# Mutating a nanobody against MraZ

The target was the transcriptional regulator MraZ from Alphaproteobacteria.

Target sequence: MAEGTKARAFISTTTVKVDAKGRLSVPAPLRTQLVAMGGEEELVAYPNFKLPCIECCHRDRLDQMCEATDELDVFSEQVDDIQGLIFGLSQALAWDTTGRITLPDLFIEHARIAGAAVITGMGRTFRIWNPEEYKADLAARMQRAKAEGLSLVLSRSGVGK

Starting nanobody, numbered sequentially along the chain like the target: QVQLQESGGGLVQAGGSLRLSCAASGRTDSIILVGWFRKAPGKEREFVAAIIWLNGKTYYADSVKGRFAFSRDNAKNTVYLQMNSLKPEDTAVYYCVALALEYDSYDSFGLRAYWGQGTQVTVSS

Predicted starting complex, target first:
Amino acid sequence: MAEGTKARAFISTTTVKVDAKGRLSVPAPLRTQLVAMGGEEELVAYPNFKLPCIECCHRDRLDQMCEATDELDVFSEQVDDIQGLIFGLSQALAWDTTGRITLPDLFIEHARIAGAAVITGMGRTFRIWNPEEYKADLAARMQRAKAEGLSLVLSRSGVGK
Amino acid sequence: QVQLQESGGGLVQAGGSLRLSCAASGRTDSIILVGWFRKAPGKEREFVAAIIWLNGKTYYADSVKGRFAFSRDNAKNTVYLQMNSLKPEDTAVYYCVALALEYDSYDSFGLRAYWGQGTQVTVSS
Repeated sequence: MAEGTKARAFISTTTVKVDAKGRLSVPAPLRTQLVAMGGEEELVAYPNFKLPCIECCHRDRLDQMCEATDELDVFSEQVDDIQGLIFGLSQALAWDTTGRITLPDLFIEHARIAGAAVITGMGRTFRIWNPEEYKADLAARMQRAKAEGLSLVLSRSGVGK
Repeated sequence: QVQLQESGGGLVQAGGSLRLSCAASGRTDSIILVGWFRKAPGKEREFVAAIIWLNGKTYYADSVKGRFAFSRDNAKNTVYLQMNSLKPEDTAVYYCVALALEYDSYDSFGLRAYWGQGTQVTVSS
């Protein structure tokens, strides 16, 4: 199905509730896209390496990360620890019949999830955020875009074209 | 795309201390690890130290353990290498390196090393 056609980007931003056990509903468009890319009814997630959010993707991207780390010449003596950290913290999260996943405690602690989460598309991945942290990150991204001479004002036709 | 700027090198007497800095800019949310390598004349490039961005765990070459200490300032996207009890054999150009995941294209995903320009450390007898 996807061979010969570019994968569709993960887009949009949705706020969902998170219960006391760390359960949340994955928006149906994201679940549909993950299934269309092939494989199980699941997403792969890991703590973002710098930001207080959870990075989510299709399993194929995790496999690509594995292939990329196999080619680490510069840190060859540290590669086992790097791979163990990256892939040891990654988890496949299967959604249930109602479209819900359970976030591991490590992810909840890392992203500071409590009661609600923002799920936002990033193109090749999507992210799960604490809502307040999401607002801060969005503001910081807009400020950097202005400082680098790019306009991200949505009413500007140059950005939208 | 990650840019790295080193600072803090210089001339110091044996037994002295220096603190190297490496400031990261650009797509810093893709960094998984920052490290230091050094290159002395006539020698191969040598691993010195690294820090994992996610959890702050540090690694050191045996030759610098106990003398060098890695730290970071997440707010400034900067890592530091405190170098104590310096010896003449520590003389080298020190390079900061960041290992980052590329997120920018549907067709392109990879792990890429970004290098600083290097800073000279000279330890005199």

All structures and effects described here were predicted by computation, and none was measured in an experiment.

## 1. Y to F at position 59

The binder's Y59, in CDR2, rested against D81 of the target. With phenylalanine there, the modelled interface deteriorated, and the starting design remained the parent. The mutant could not be placed reliably on the target. Only a hydroxyl had been removed, which suggests that the acidic D81 prefers a neighbour able to donate a hydrogen bond.

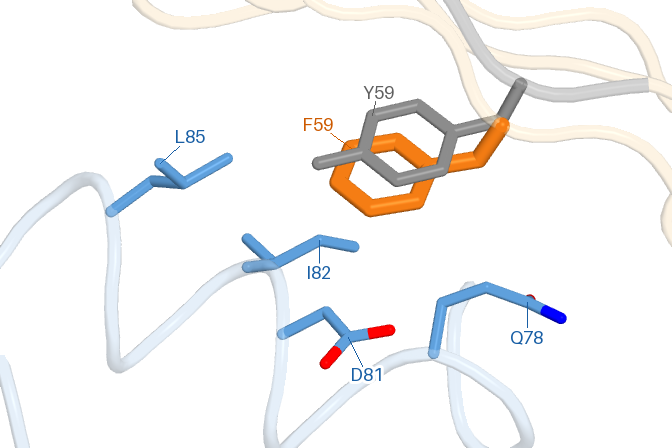
Y to F at position 59 near target Q78, D81, I82 and L85, with the old side chain gray, the new one orange and target residues blue. Each close-up shows one of several predicted models, with close polar atoms joined by dashes; the description keeps to bonds found in a majority of the models.

## 2. L to A at position 54

L54, also in CDR2, formed a backbone-to-backbone hydrogen bond with the target's F49 and lay against that residue. The modelled interface deteriorated, so the mutation was dropped. No dependable binding geometry emerged. Alanine can make the same backbone bond, so the likely loss was leucine's nonpolar surface.

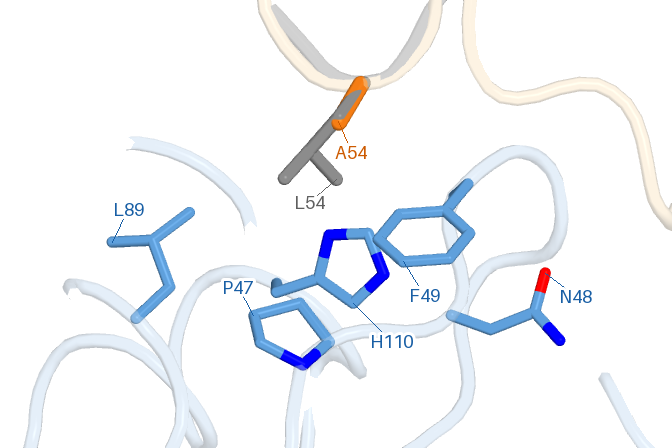
L to A at position 54, with the mutant overlaid on the parent's pose, near target P47, N48, F49, L89 and H110.

## 3. L to F at position 111

In CDR3, L111 contacted the target's A68, T69 and L72. Phenylalanine improved the modelled interface, and this mutant became the parent.

F111 kept A68 and L72, gave up T69 and reached I86, so the larger ring probably filled this hydrophobic patch more fully. Nearby changes may also have contributed. The backbone of binder A113 gained a hydrogen bond to target E71, and target R124 traded a hydrogen bond with the backbone of binder S105 for a salt bridge with D107.

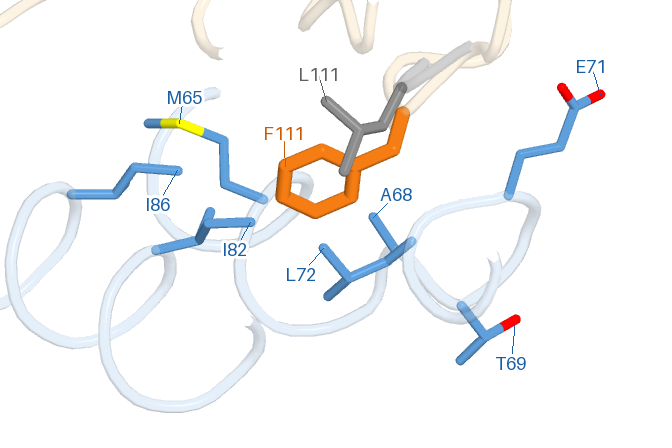
L to F at position 111, among target M65, A68, T69, E71, L72, I82 and I86.

## 4. L to F at position 33

L33 of CDR1 sat against the target's F75, Q78 and I82. Here the modelled interface deteriorated sharply, and the parent was retained. The mutant's placement was uncertain. A plausible reading is that this site was already closely fitted and had no room for a rigid ring.

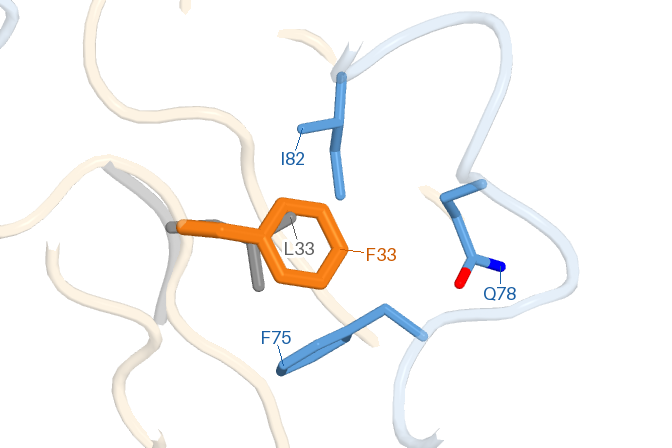
L to F at position 33, beside target F75, Q78 and I82.

## 5. I to L at position 32

The neighbouring CDR1 residue, I32, touched the target's F49. The modelled interface was essentially unchanged, and the mutation was not kept. L32 held on to F49 and also met I86, to no evident benefit. Either aliphatic shape seemed to serve.

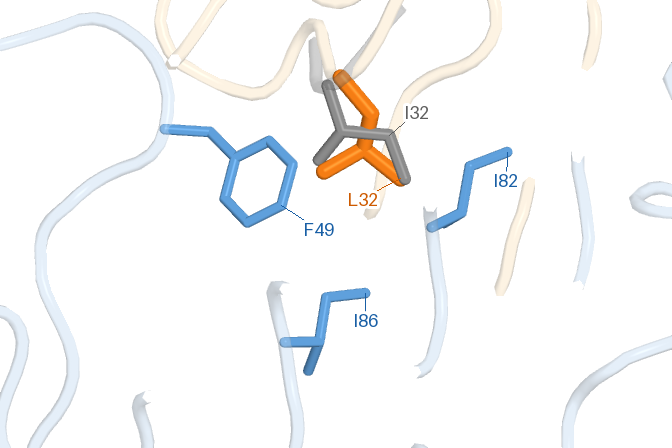
I to L at position 32, near target F49, I82 and I86.

## 6. L to T at position 99

L99 in CDR3 leaned on the target's L72 and F75. Threonine made the modelled interface deteriorate and was discarded. The prediction gave no trustworthy arrangement of the complex. Being shorter and partly polar, threonine probably covered these hydrophobic residues poorly.

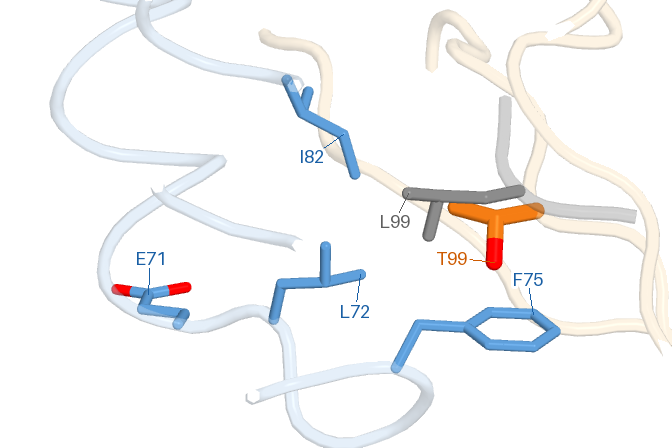
L to T at position 99, near target E71, L72, F75 and I82.

## 7. S to N at position 30

S30, in CDR1, had no consistent contact with the target. The modelled interface improved, and N30 joined F111 in the parent. The asparagine only grazed the target's N48, E55 and R127. Its longer amide side chain may suit this polar patch, although such light contacts do not fully explain the gain.

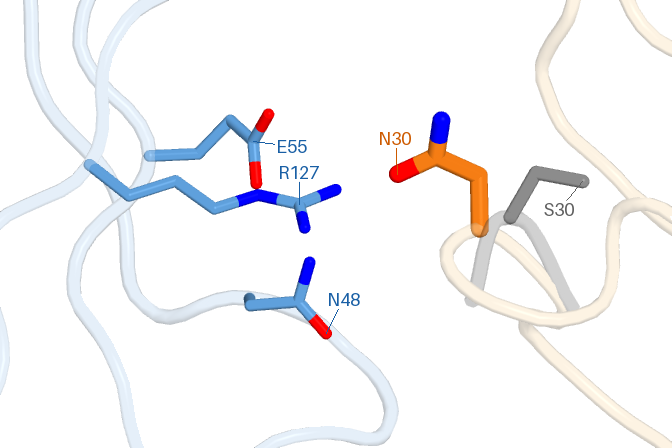
S to N at position 30, near target N48, E55 and R127.

## 8. V to M at position 97

V97, at the start of CDR3, contacted the target's F75. A large deterioration of the modelled interface followed, and valine stayed. No convincing pose was found for the mutant. Methionine is also hydrophobic but is longer, so it may have crowded F75 or the surrounding binder residues.

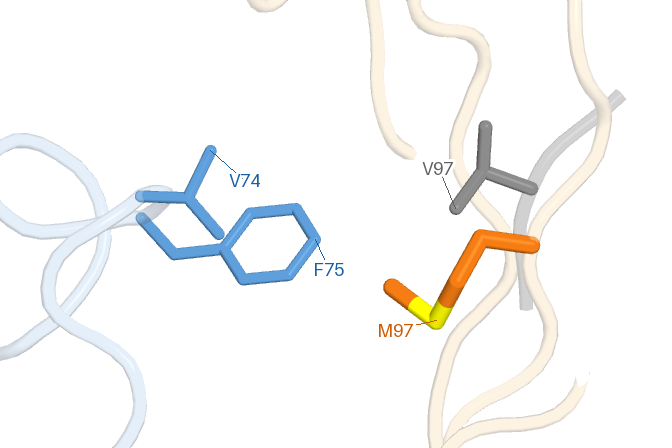
V to M at position 97, beside target V74 and F75.

## 9. R to A at position 112

R112 of CDR3 formed a salt bridge with the target's E71. With alanine, the modelled interface deteriorated, leaving the parent in place.

A112 made no lasting contact, and the backbone hydrogen bond from binder A113 to E71 vanished too. Binder F111 shifted from target I86 to T69, while binder F47 and A50 gained contact with F75. That packing apparently could not make up for releasing E71.

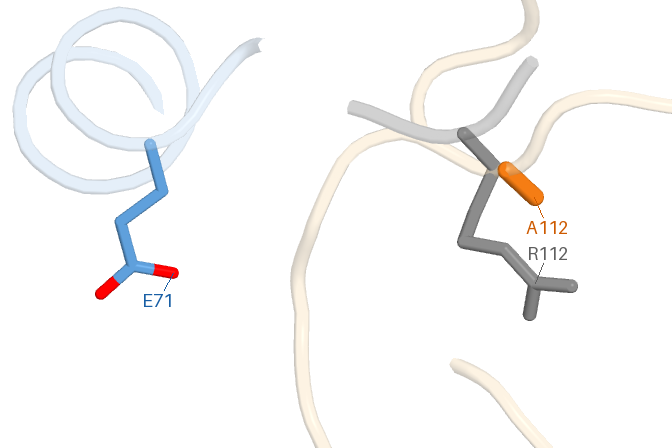
R to A at position 112, opposite target E71.

## 10. R to P at position 112

The same arginine, paired with target E71 in the parent, was next replaced by proline. Again the modelled interface deteriorated, and R112 was kept.

P112 did not engage the target, and the A113 hydrogen bond was again lost. Binder F47 and A50 met target F75, F111 met M65, and L33 left I82. Since alanine had a similar effect, the missing charged side chain is a simpler explanation than proline's rigidity.

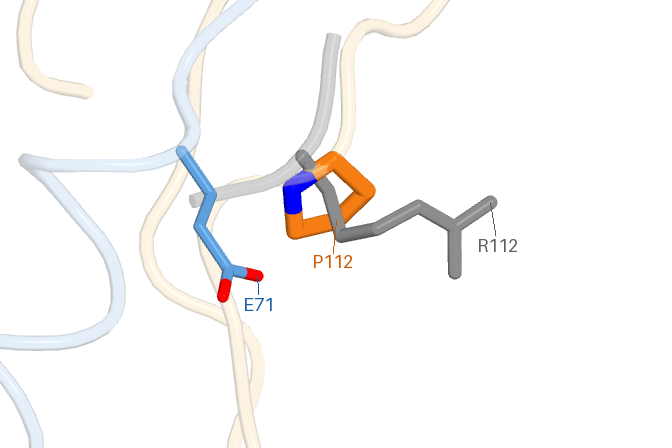
R to P at position 112, opposite target E71.

## 11. Y to F at position 103

Y103 in CDR3 lay along the target's R61 and R124 and hydrogen-bonded to R61. The modelled interface stayed about level, and the parent stood. F103 still touched both arginines, though the hydrogen bond was gone, as was the salt bridge from binder D107 to R124. Unlike the hydroxyl at position 59, this one appeared dispensable.

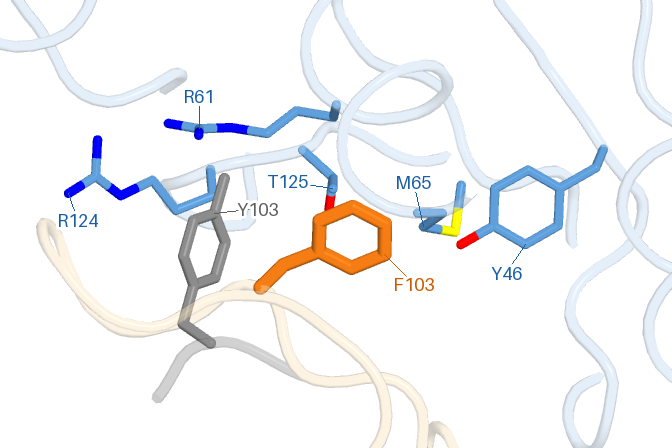
Y to F at position 103, with the parent overlaid on the mutant's pose, near target Y46, R61, M65, R124 and T125.

## 12. I to T at position 31

I31 of CDR1 only brushed the target's F49 and K50. Threonine left the modelled interface much as it was and was not adopted. T31 made the same faint contacts. Binder T28 gained a hydrogen bond to K50, while binder R27 came close to the like-charged target R127, and these effects may have cancelled.

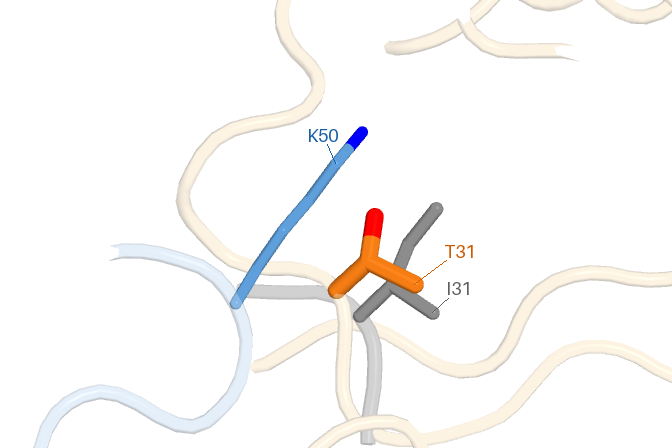
I to T at position 31, near target K50.

## 13. G to Y at position 110

G110, in CDR3, made only marginal contact with the target's A68. The modelled interface deteriorated, so glycine was retained. Despite its size, Y110 merely skimmed A68 and D70. The contacts offer no clear cause, but the loop may depend on glycine's backbone freedom.

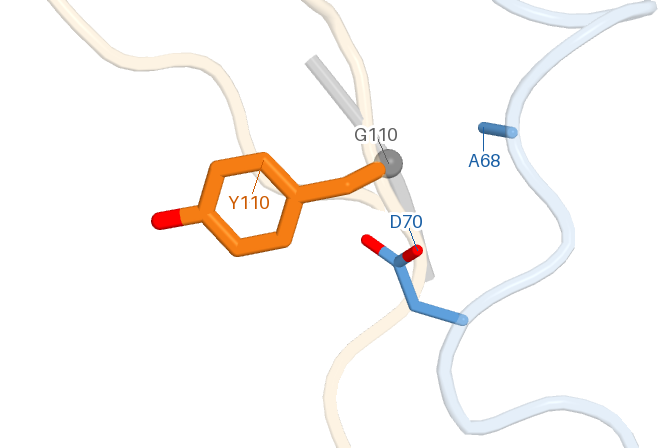
G to Y at position 110, near target A68 and D70.

## 14. D to W at position 29

D29 in CDR1 formed salt bridges with the target's R127 and R141, rested on L51 and R127, and hydrogen-bonded through its backbone to N48. The modelled interface deteriorated greatly, and the mutant was set aside.

W29 had only glancing contact with N48, K50 and R127, although the backbone of binder Y106 gained a hydrogen bond to target R124. This basic site most likely needs a compact negative charge, which a bulky neutral ring cannot supply.

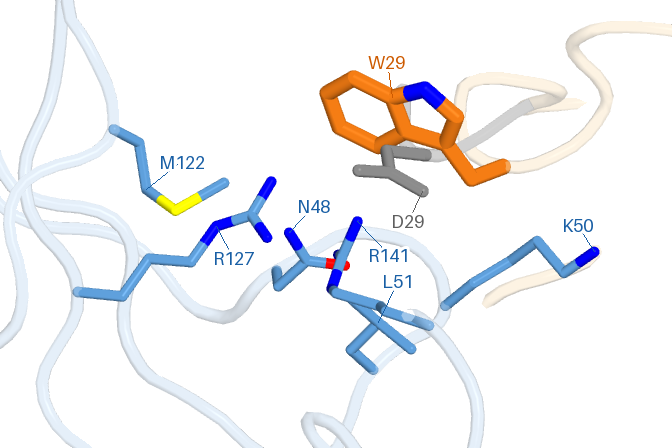
D to W at position 29, among target N48, K50, L51, M122, R127 and R141.

## 15. L to I at position 33

The parent's L33 still contacted the target's F75, Q78 and I82. With isoleucine the modelled interface improved, and the mutation was carried forward.

I33 touched the same residues. Binder A50 gained contact with F75, and the salt bridge from binder D107 to R124 was lost. These changes do not settle the cause. Taken with the phenylalanine mutant, the result suggests a snug site where leucine's volume fits and branching nearer the backbone fits better.

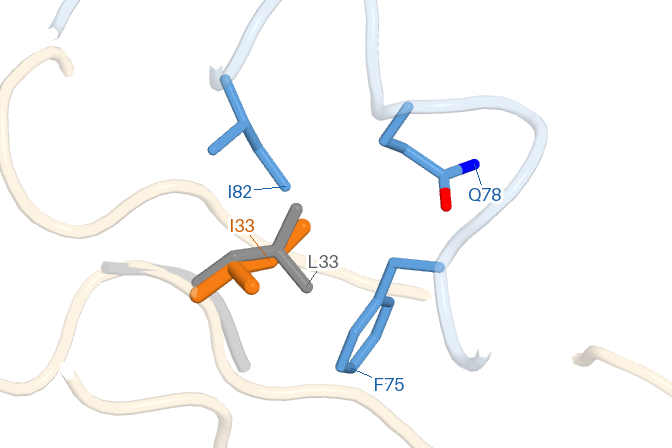
L to I at position 33, beside target F75, Q78 and I82.

## 16. L to N at position 54

L54 now lay against the target's F49 and L85 and retained its backbone bond to F49. Asparagine caused the modelled interface to deteriorate and was not kept.

N54 preserved that bond, added one to the backbone of target N48 and touched F49 and K50, but lost L85. Elsewhere, binder N30 lost a hydrogen bond it had been making to N48, I32 moved from target I82 to I86, and I33 left Q78. Binder F47 and Y59 met F75 and V79, respectively. As with alanine, the likely problem was reduced hydrophobic cover, which a new hydrogen bond did not repay.

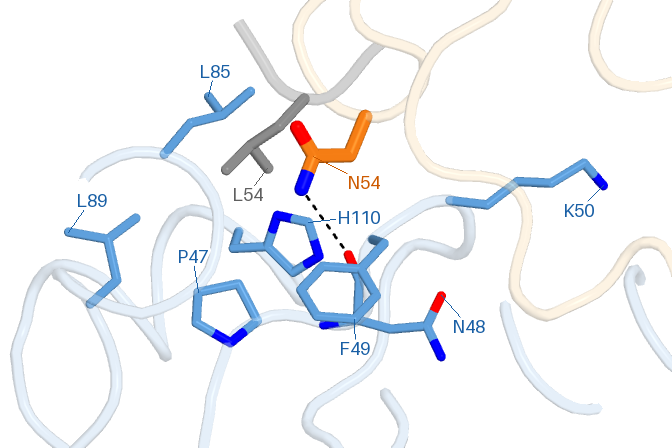
L to N at position 54, among target P47, N48, F49, K50, L85, L89 and H110.

## What the predictions favor

The best design combined S to N at position 30, L to I at position 33 and L to F at position 111. Its modelled interface was confidently predicted and greatly improved over the start.

Final sequence: QVQLQESGGGLVQAGGSLRLSCAASGRTDNIIIVGWFRKAPGKEREFVAAIIWLNGKTYYADSVKGRFAFSRDNAKNTVYLQMNSLKPEDTAVYYCVALALEYDSYDSFGFRAYWGQGTQVTVSS

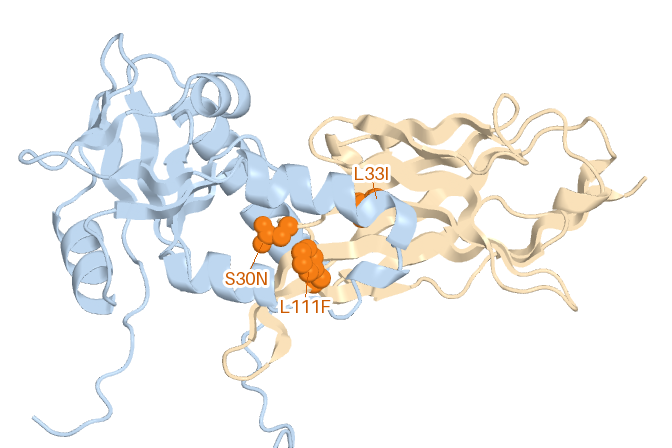
The final complex, with the target pale blue, the binder pale orange and the side chains that differ from the start as orange spheres.

The predictions favor closely fitted hydrophobic side chains over the target's L72, F75, I82 and I86: isoleucine at binder position 33, valine at 97, leucine at 99 and phenylalanine at 111. Leucine at 54 suits target F49 and L85. Framework residues F37 and W115 also cover target V74, though they were never varied.

Around this core, the predictions favor matched polar partners: binder D29 for target R127 and R141, R112 for E71, N30 for N48, and Y59, which hydrogen-bonded to D81 in the final model. Positions 31, 32 and 103 tolerated the modest changes tried.

The changes predicted to do most harm were extra bulk at 33 or 97, beside target F75, and tryptophan in place of D29. The models also argue against smaller or polar residues at 54 and 99, removing the charge at 112 or the hydroxyl at 59, and putting a large ring in place of G110.